# Shaping an antibody against a PemK/MazF family toxin

A glutamate on a target helix sits among a lysine and two aromatic rings of the starting antibody. The target is a PemK/MazF family toxin from a type II toxin-antitoxin system of Bacillaceae. Every complex here is modeled, and every binding outcome is a prediction rather than a measurement.

Target: MIKEKMTESMITSVLGTKRSCKRFMSPDKRVKLARDRANADQGEFFFAKAKMSNGDVIPRPVFIIGKNEDSNDTEDVIVCSCTKSPARTLYDVEVQLKKKTSVRTNKIYTIHRDQMVFKINHNLPDEVIDSIIEKATQSVQKDPR

Starting Fv: VH: QVQLQESGPGLVKPSETLSLTCTVSGFSVSSYKLHWVRQAPGKGLEWLGVITYKGNTYYNTPFTSRLTISVDTSKNQFSLKLSSVTAADTAVYYCARSSPKNSNHWGQGTLVTVSS VL: EIVLTQSPDFQSVTPKEKVTITCRASQSVLRFLHWYQQKPDQSPKLLIKHASTLESGIPSRFSGSGSGTDFTLTINSLEAEDAATYYCQQYYTYPLTFGQGTKLEIK

Predicted structure:
Amino acid sequence: MIKEKMTESMITSVLGTKRSCKRFMSPDKRVKLARDRANADQGEFFFAKAKMSNGDVIPRPVFIIGKNEDSNDTEDVIVCSCTKSPARTLYDVEVQLKKKTSVRTNKIYTIHRDQMVFKINHNLPDEVIDSIIEKATQSVQKDPR
Amino acid sequence: QVQLQESGPGLVKPSETLSLTCTVSGFSVSSYKLHWVRQAPGKGLEWLGVITYKGNTYYNTPFTSRLTISVDTSKNQFSLKLSSVTAADTAVYYCARSSPKNSNHWGQGTLVTVSS
Amino acid sequence: EIVLTQSPDFQSVTPKEKVTITCRASQSVLRFLHWYQQKPDQSPKLLIKHASTLESGIPSRFSGSGSGTDFTLTINSLEAEDAATYYCQQYYTYPLTFGQGTKLEIK
């Protein structure tokens, strides 16, 4: 859309190659991304910019476990990280996205909705999604001691 | 009492669209996942597709271009349309509901024959 | 797509005997597997949900076990009314798939 290109030009960066590669997006894709970010809710998968344990910010799949239910709390989402590595712990749940993926249900953190790059489509029935959410709930249940 | 009942033409001509309606009672179509399953004579069960509570549809791979599942909440019904049918689409067609807490419930099934 | 292969395809069985039917998945479905019973000219009936949970109203002689790729339906003391075709179904990923069926007959 012409309006988007004008906005990027008005930011006044002359290195269009760098900006074009990283920020070019069609108007329809921008609208869809904004909608997906705002509507992101429990049980959905996104590709998101996530901070690794070494401090690097690397895009990777995340699974949303937090509920989108409070109009006063709309900027962040609570997520679990995902990995292409096989399941290793009791809290890892293997799912088939585009590739085999392990949801690490005990690696819980918050991201800003603007860190989400795109929504990941999948063919997982609700029963599977619910089981992942339940596993994440179990990972932070009150210690009975 | 939960009931599901299939209805529609028992005979459909090749190349036309097979159209079935499932009328339900004892529950709301908006509260359950709603499936279509078929069974060719003397053969096994074949899952066709589902429509979820949120209106998302998932179709079995061979049917993605020909199958439509939809819901009419005002009539408490859901439907199947299968376009461009051939003799291979002759089967008993079942509607069914599912949820994690409740047992699955199936209609009685209706035979649809595709023939000239 | 996940292929479910049942064994045997057909079995003729004496009443009161134990019957075992297996279902093998082409890849892991964790425990997201159901078992159905279908009698002639009837719609399928859910027997076992989630690999091992007996559905309400189903006799306790039916049981299910397994996880991952290998699943078993057991009928501990076969009754005449158990003559039917049995199907496994996975619900781990769309499309949902059924096994090819196992037909049980009474001798």
């Amino acid at each position: 859309m012409i309006k988007e290109k004008m906005t990027e030009s008005m930011i006044t960066s002359v290195l269009g190659t760098k900006r074009s590669c990283k920020r070019f997006m069609s108007p329809d894709k921008r609208v869809k991304l904004a909608r997906d970010r705002a509507n992101a809710d429990q049980g959905e998968f996104f590709f998101a910019k996530a901070k690794m344990s070494n401090g690097d910010v690397i895009p990777r799949p995340v699974f949303i476990i937090g509920k989108n239910e409070d109009s006063n709390d709309t900027e962040d989402v609570i997520v679990c990280s995902c990995t292409k590595s096989p399941a290793r712990t009791l809290y890892d749940v293997e799912v088939q996205l585009k590739k085999k993926t392990s949801v690490r249900t005990n690696k819980i953190y918050t991201i800003h909705r603007d860190q989400m790059v795109f929504k990941i489509n999948h063919n997982l029935p609700d029963e599977v999604i619910d089981s992942i959410i339940e596993k994440a709930t179990q990972s932070v249940q009150k210690d009975p001691r | 009492q939960v009931q599901l009942q299939e209805s529609g033409p028992g005979l459909v001509k090749p190349s036309e669209t097979l159209s079935l309606t499932c009328t339900v009672s004892g529950f709301s179509v908006s509260s359950y996942k709603l499936h279509w399953v078929r069974q060719a004579p003397g053969k096994g069960l074949e899952w066709l597709g589902v429509i979820t509570y949120k209106g998302n549809t998932y179709y079995n791979t061979p049917f993605t271009s020909r199958l439509t599942i939809s819901v009419d909440t005002s009539k408490n019904q859901f439907s199947l349309k299968l376009s461009s049918v051939t003799a291979a689409d002759t089967a008993v067609y079942y509607c069914a509901r599912s949820s994690p807490k409740n047992s699955n419930h199936w209609g009685q099934g209706t035979l649809v024959t595709v023939s000239s | 797509e996940i292929v479910l292969t049942q064994s045997p395809d057909f079995q003729s069985v004496t009443p009161k005997e134990k019957v075992t039917i297996t279902c093998r998945a082409s890849q892991s479905v964790l425990r997201f597997l159901h078992w159905y019973q279908q009698k002639p000219d009837q719609s399928p009936k859910l027997l076992i949900k989630h690999a091992s949970t007996l559905e309400s109203g189903i006799p306790s002689r039916f049981s299910g076990s397994g996880s991952g790729t290998d699943f078993t339906l057991t009928i501990n003391s076969l009754e005449a009314e158990d003559a039917a075709t049995y199907y496994c179904q996975q619900y781990y990923t769309y499309p949902l798939t059924f096994g090819q069926g196992t037909k049980l007959e009474i001798k």

HC and LC mark the antibody's heavy and light chains, each numbered sequentially. Residues without a chain label belong to the target.

## Step 1

Arginine in place of both HC Lys33 and LC Tyr91, methionine in place of LC Tyr92 and isoleucine in place of LC Tyr94 are computed to be strongly unfavorable. No reliable pose emerges. In the starting design, HC Lys33 forms a salt bridge with Glu127, LC Tyr92 hydrogen-bonds to the Glu94 backbone, and LC Tyr94 lies along Asn123, Leu124 and Pro125. Disturbing these together probably removes too much support.

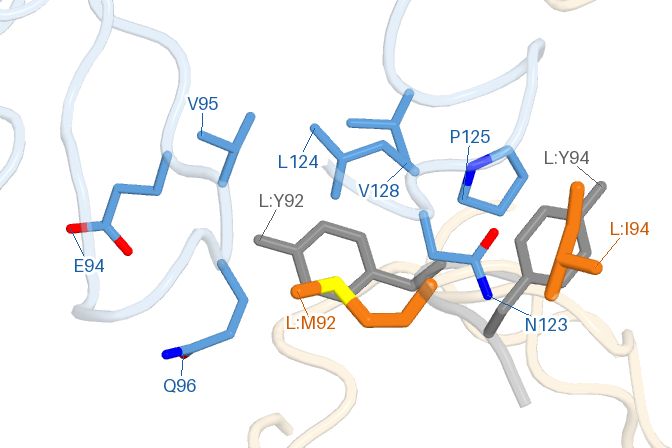
Methionine at LC 92 and isoleucine at LC 94 near Glu94 and Pro125, with old side chains gray, new ones orange and target residues blue. Each close-up shows one of several predicted models, with close polar atoms joined by dashes; the discussion ignores those that don't recur across predictions.

## Step 2

Tyrosine in place of HC Pro100, histidine in place of LC Phe32, isoleucine in place of LC Tyr91 and glutamine in place of LC Tyr94 are computed to be very unfavorable. The complex becomes uncertain. Lost aromatic packing may matter, including that of LC Phe32 against Glu127, Val128 and Ser131.

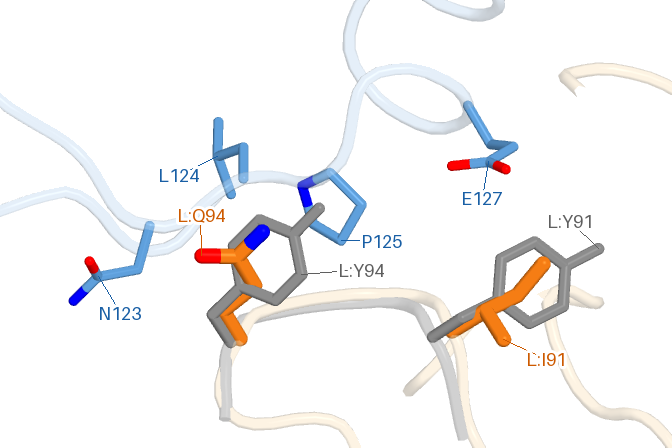
Glutamine at LC 94 and isoleucine at LC 91, overlaid on the earlier pose near Asn123 and Glu127.

## Step 3

Alone, alanine in place of LC Tyr91 is computed to be unfavorable. Alanine still touches Glu127, but HC Lys33 switches its salt bridge to Asp126, and LC Thr93 and LC Tyr94 lose their hydrogen bonds to the Asn123 backbone. Removing the ring seems to unsettle its neighbors.

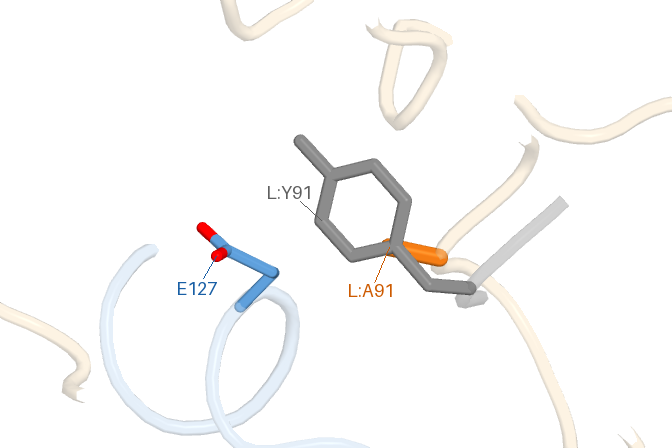
Alanine at LC 91 beside Glu127.

## Step 4

Asparagine in place of LC Ser52, alanine in place of LC Tyr91, isoleucine in place of LC Tyr92 and leucine in place of LC Thr93 are computed to be markedly unfavorable. Much of the contacting stretch of CDR-L3 changes, and without a dependable pose no single mutation can be blamed.

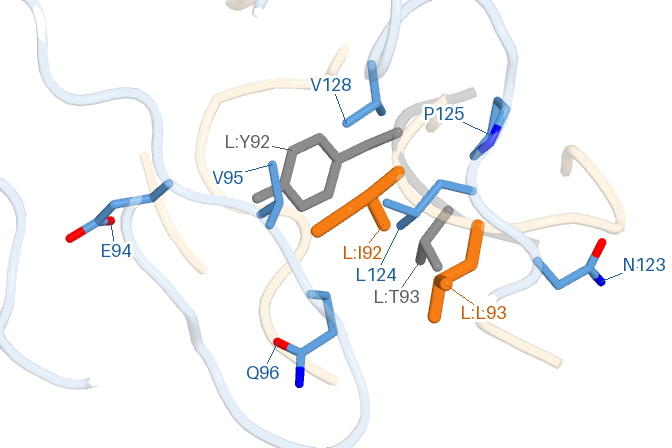
Isoleucine at LC 92 and leucine at LC 93 near Glu94, Gln96 and Asn123.

## Step 5

Aspartate in place of HC Tyr58 is computed to be strongly unfavorable. The tyrosine only grazes His122 and Asn123, yet the variant cannot be placed reliably. Such light contacts do not explain the loss.

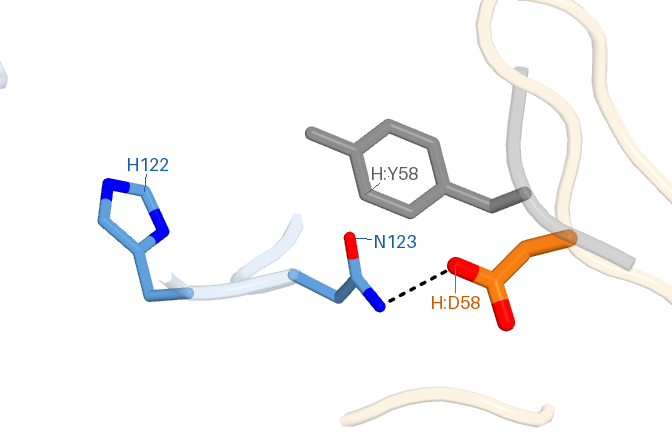
Aspartate at HC 58 near His122 and Asn123.

## Step 6

With arginine in place of HC Tyr58, glycine in place of HC Asn102, asparagine in place of HC Ser103 and serine in place of LC Tyr91, the result is computed to be unfavorable. Arginine hydrogen-bonds to Asn123 and the His122 backbone, and serine still meets Glu127, so the contacts leave the decline unexplained. The starting design remains the current lead.

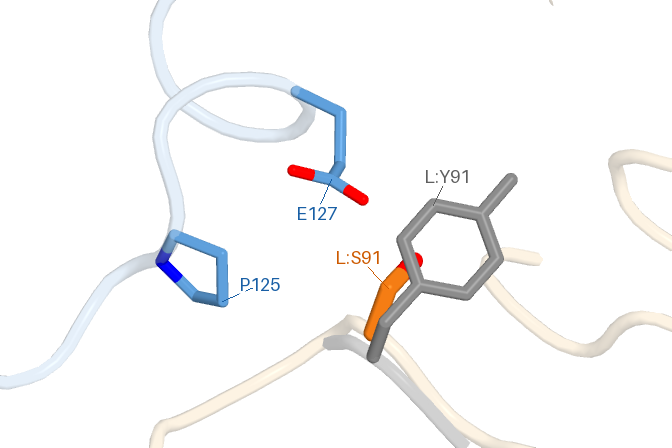
Serine at LC 91 near Pro125 and Glu127.

## Step 7

Leucine in place of LC Thr93 is computed to be favorable and enters the current lead. A hydrogen bond to the Asn123 backbone gives way to packing against Gln96, Asn123 and Leu124, while LC Tyr92 gains contact with Val128. The larger nonpolar surface plausibly outweighs the lost bond.

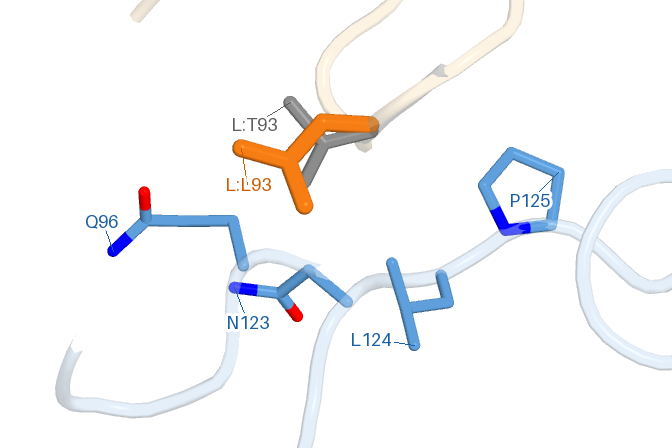
Leucine at LC 93 near Gln96, Asn123 and Leu124, with the old binder overlaid on the new pose.

## Step 8

Isoleucine in place of HC Val29, aspartate in place of both HC Lys33 and HC Tyr58, and phenylalanine in place of LC Tyr92 are computed to be very unfavorable. No trustworthy pose results. Reversing the charge beside Glu127 may cause repulsion, and phenylalanine lacks the hydroxyl of a tyrosine that bonds to the Glu94 and Gln96 backbones.

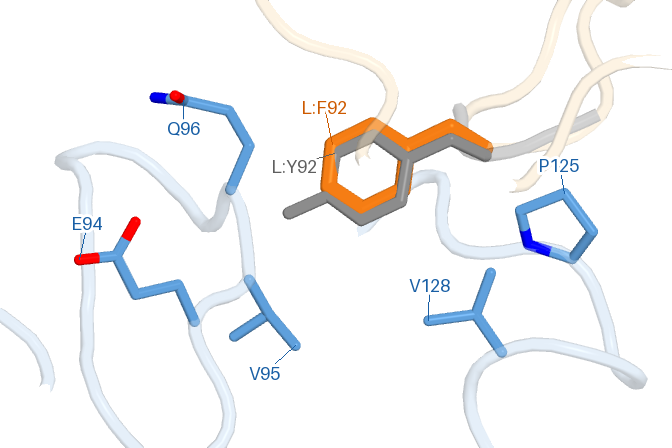
Phenylalanine at LC 92 near Glu94, Val95 and Gln96.

## Step 9

Together, histidine in place of HC Ser31, asparagine in place of HC Lys33, serine in place of LC Tyr91 and valine in place of LC Tyr92 are computed to be unfavorable. Asparagine hydrogen-bonds to Asp126 and serine to Glu127. These gains apparently fail to repay the lost salt bridge and LC Tyr92's hold on the strand from Glu94 to Gln96.

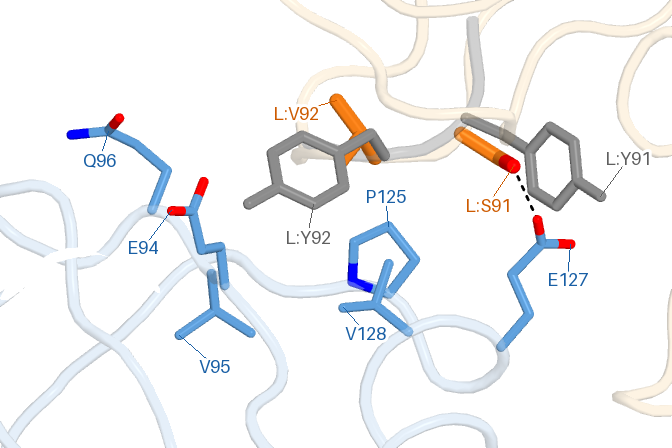
Valine at LC 92 and serine at LC 91 near Glu94, Gln96 and Glu127.

## Step 10

Tryptophan in place of both LC Leu30 and LC Tyr94, isoleucine in place of LC Tyr91 and lysine in place of LC Tyr92 are computed to be sharply unfavorable. The antibody finds no convincing placement. Lost tyrosine contacts or crowding by the larger rings could be responsible.

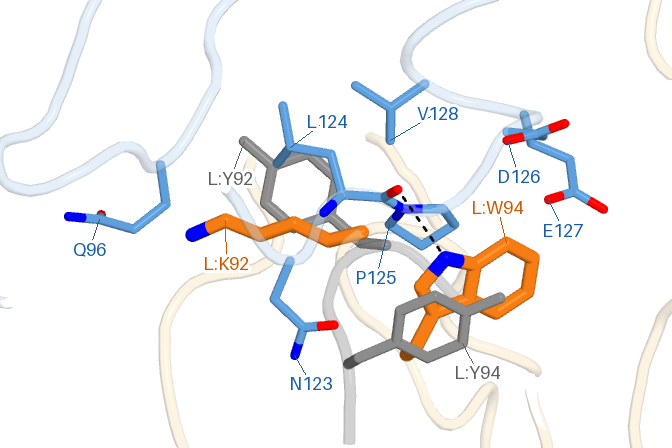
Lysine at LC 92 and tryptophan at LC 94 near Gln96, Asn123 and Pro125.

## Step 11

Serine in place of HC Lys33, phenylalanine in place of HC Ser99, proline in place of LC Tyr92 and isoleucine in place of LC Leu93 are computed to be strongly unfavorable. The pose is uncertain, but serine cannot keep the Glu127 salt bridge, and proline may distort CDR-L3.

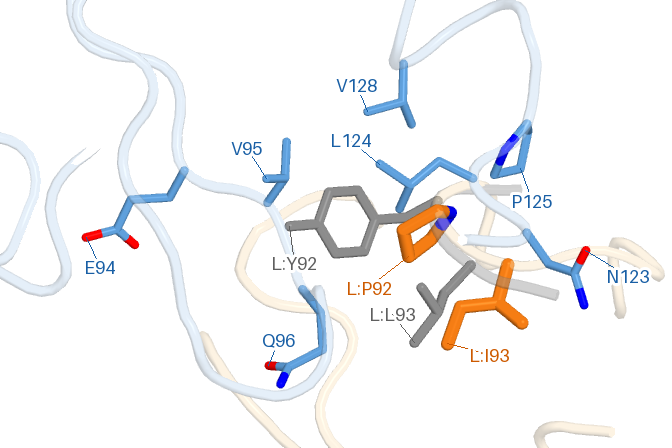
Proline at LC 92 and isoleucine at LC 93 near Glu94, Gln96 and Leu124.

## Step 12

For asparagine in place of HC Lys33, arginine in place of HC Tyr58, leucine in place of LC Phe32 and glutamine in place of LC Leu93, the outcome is computed to be very unfavorable. No clear arrangement emerges. Losing the salt bridge, the ring against the helix or the nonpolar contact with Leu124 could each contribute.

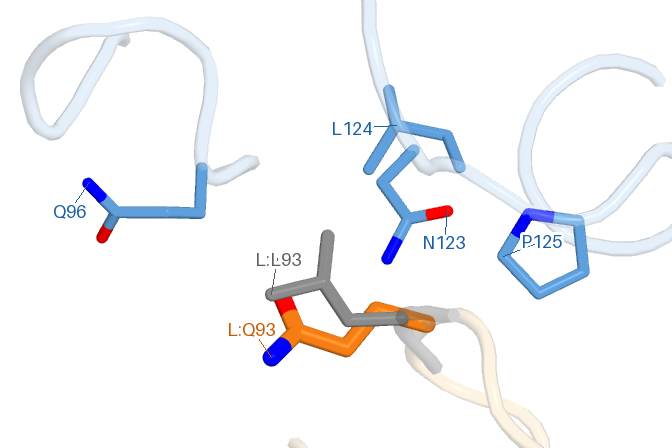
Glutamine at LC 93 near Gln96, Asn123 and Leu124.

## Step 13

Threonine in place of both HC Lys33 and LC Leu93, aspartate in place of HC Tyr58 and alanine in place of LC Tyr91 are computed to be favorable. All pass into the current lead, undoing step 7.

HC Thr33 hydrogen-bonds to Asp126, replacing the Glu127 salt bridge. HC Asp58 and the HC Thr57 backbone bond to Asn123, whose amide can both donate and accept, and HC Lys54 pairs with Asp41. These gains appear to offset lighter packing by LC Tyr92, LC Thr93 and HC Tyr53. The alanine and aspartate are each unfavorable alone (steps 3 and 5), so their effect evidently depends on the surrounding residues.

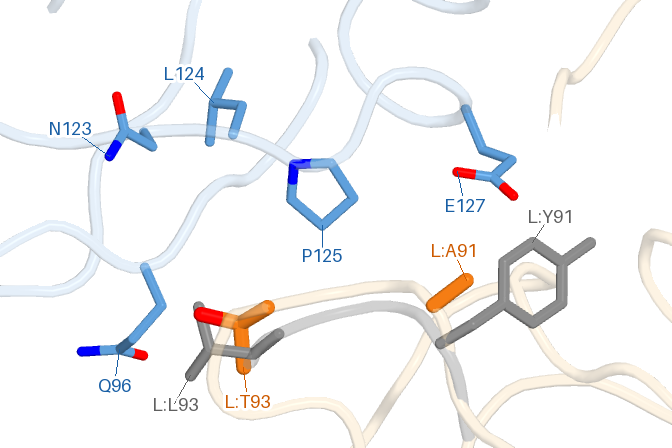
Threonine at LC 93 and alanine at LC 91 near Gln96, Pro125 and Glu127.

## Step 14

Aspartate in place of LC Leu96 is computed to be strongly unfavorable. Either residue only brushes Pro125, though elsewhere HC Lys54 loses Asp41. A likely cost is placing a carboxylate in a nonpolar spot near an already acidic helix.

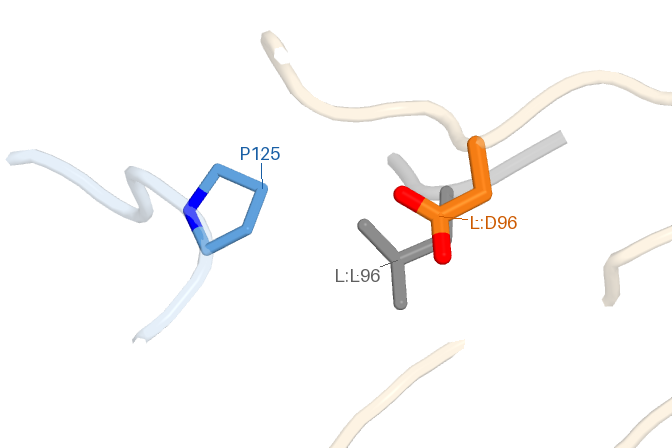
Aspartate at LC 96 near Pro125.

## Step 15

Serine in place of both HC Asn56 and HC Lys101, valine in place of HC Ser98 and glutamine in place of LC Leu30 are computed to be favorable, and all join the current lead. Glancing contacts become hydrogen bonds, from HC Ser56 to Asn123 and from LC Gln30 to the Glu94 backbone. These may outweigh the salt bridges lost between HC Lys101 and Asp130 and between HC Lys54 and Asp41, although no mutation is tested alone. HC Val98 makes no lasting target contact.

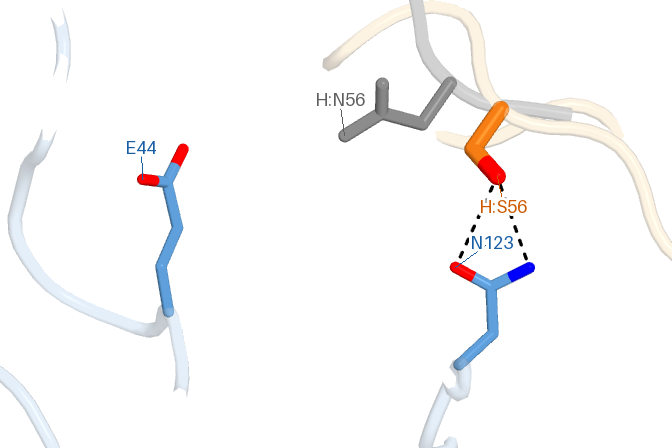
Serine at HC 56 near Glu44 and Asn123.

## Step 16

Arginine in place of both HC Lys54 and LC Gln30, asparagine in place of HC Ser56 and isoleucine in place of LC Ala91 are computed to be markedly unfavorable. The pose shifts, the Glu44 salt bridge disappears, and HC 56 and HC 57 release Asn123. LC Arg30 pairs with Glu94 but also approaches the positive Lys100, which may offset that attraction.

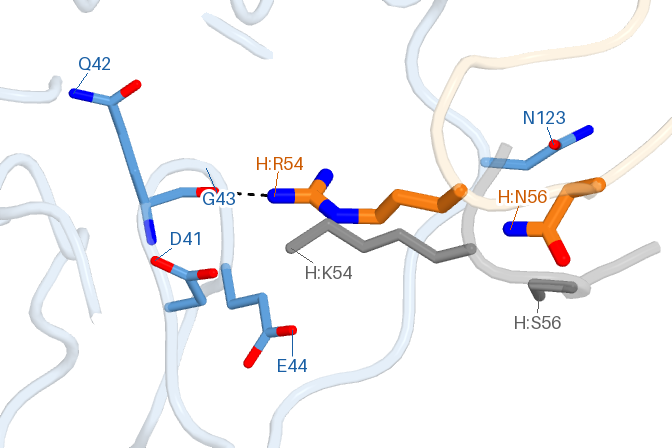
Arginine at HC 54 and asparagine at HC 56 near Gln42, Glu44 and Asn123.

## Step 17

Tyrosine in place of HC Asp58 is computed to be strongly unfavorable. It rests against Asn123 and bonds to the His122 backbone, but the hydrogen bonds from HC 56, HC 57 and HC 58 to Asn123 vanish. The ring preferred in step 5 now seems to disrupt a polar network absent from the starting design.

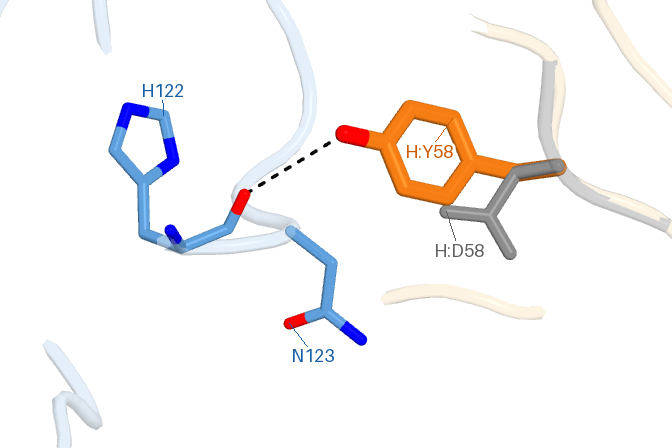
Tyrosine at HC 58 near His122 and Asn123, with the old binder overlaid on the new pose.

## The final design

The lead from step 15 is the best overall, computed to be far more favorable than the start.

Final Fv: VH: QVQLQESGPGLVKPSETLSLTCTVSGFSVSSYTLHWVRQAPGKGLEWLGVITYKGSTDYNTPFTSRLTISVDTSKNQFSLKLSSVTAADTAVYYCARVSPSNSNHWGQGTLVTVSS VL: EIVLTQSPDFQSVTPKEKVTITCRASQSVQRFLHWYQQKPDQSPKLLIKHASTLESGIPSRFSGSGSGTDFTLTINSLEAEDAATYYCQQAYTYPLTFGQGTKLEIK

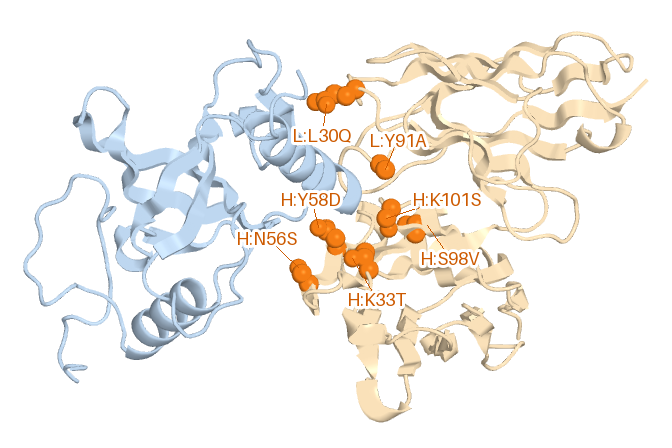
The final complex, with the target pale blue, the binder pale orange and side chains that differ from the start as orange spheres.

## What this target wants

The predictions favor short polar side chains around Asn123, where HC Ser56 and HC Asp58 work with the HC Thr57 backbone. Nearby, HC Lys54 supplies a positive charge for Glu44.

At the acidic helix, the favored design uses hydrogen bonds and packing. HC Thr33 and HC Tyr53 meet Asp126, while LC His34 and LC His50 bond to Glu127, which is flanked by HC Pro100, LC Phe32 and the small LC Ala91. Aromatic side chains remain at LC Tyr92, against Val95, and LC Tyr94, along Asn123 to Pro125. LC Tyr92 and the polar LC Gln30 hold the Glu94 backbone.

The predictions disfavor aspartate at LC 96, tyrosine at HC 58 once the Asn123 network exists, and every tested combination that replaces LC Phe32, LC Tyr92 or LC Tyr94. They favor introducing HC Asp58 and LC Ala91 as a group with HC Thr33, rather than singly.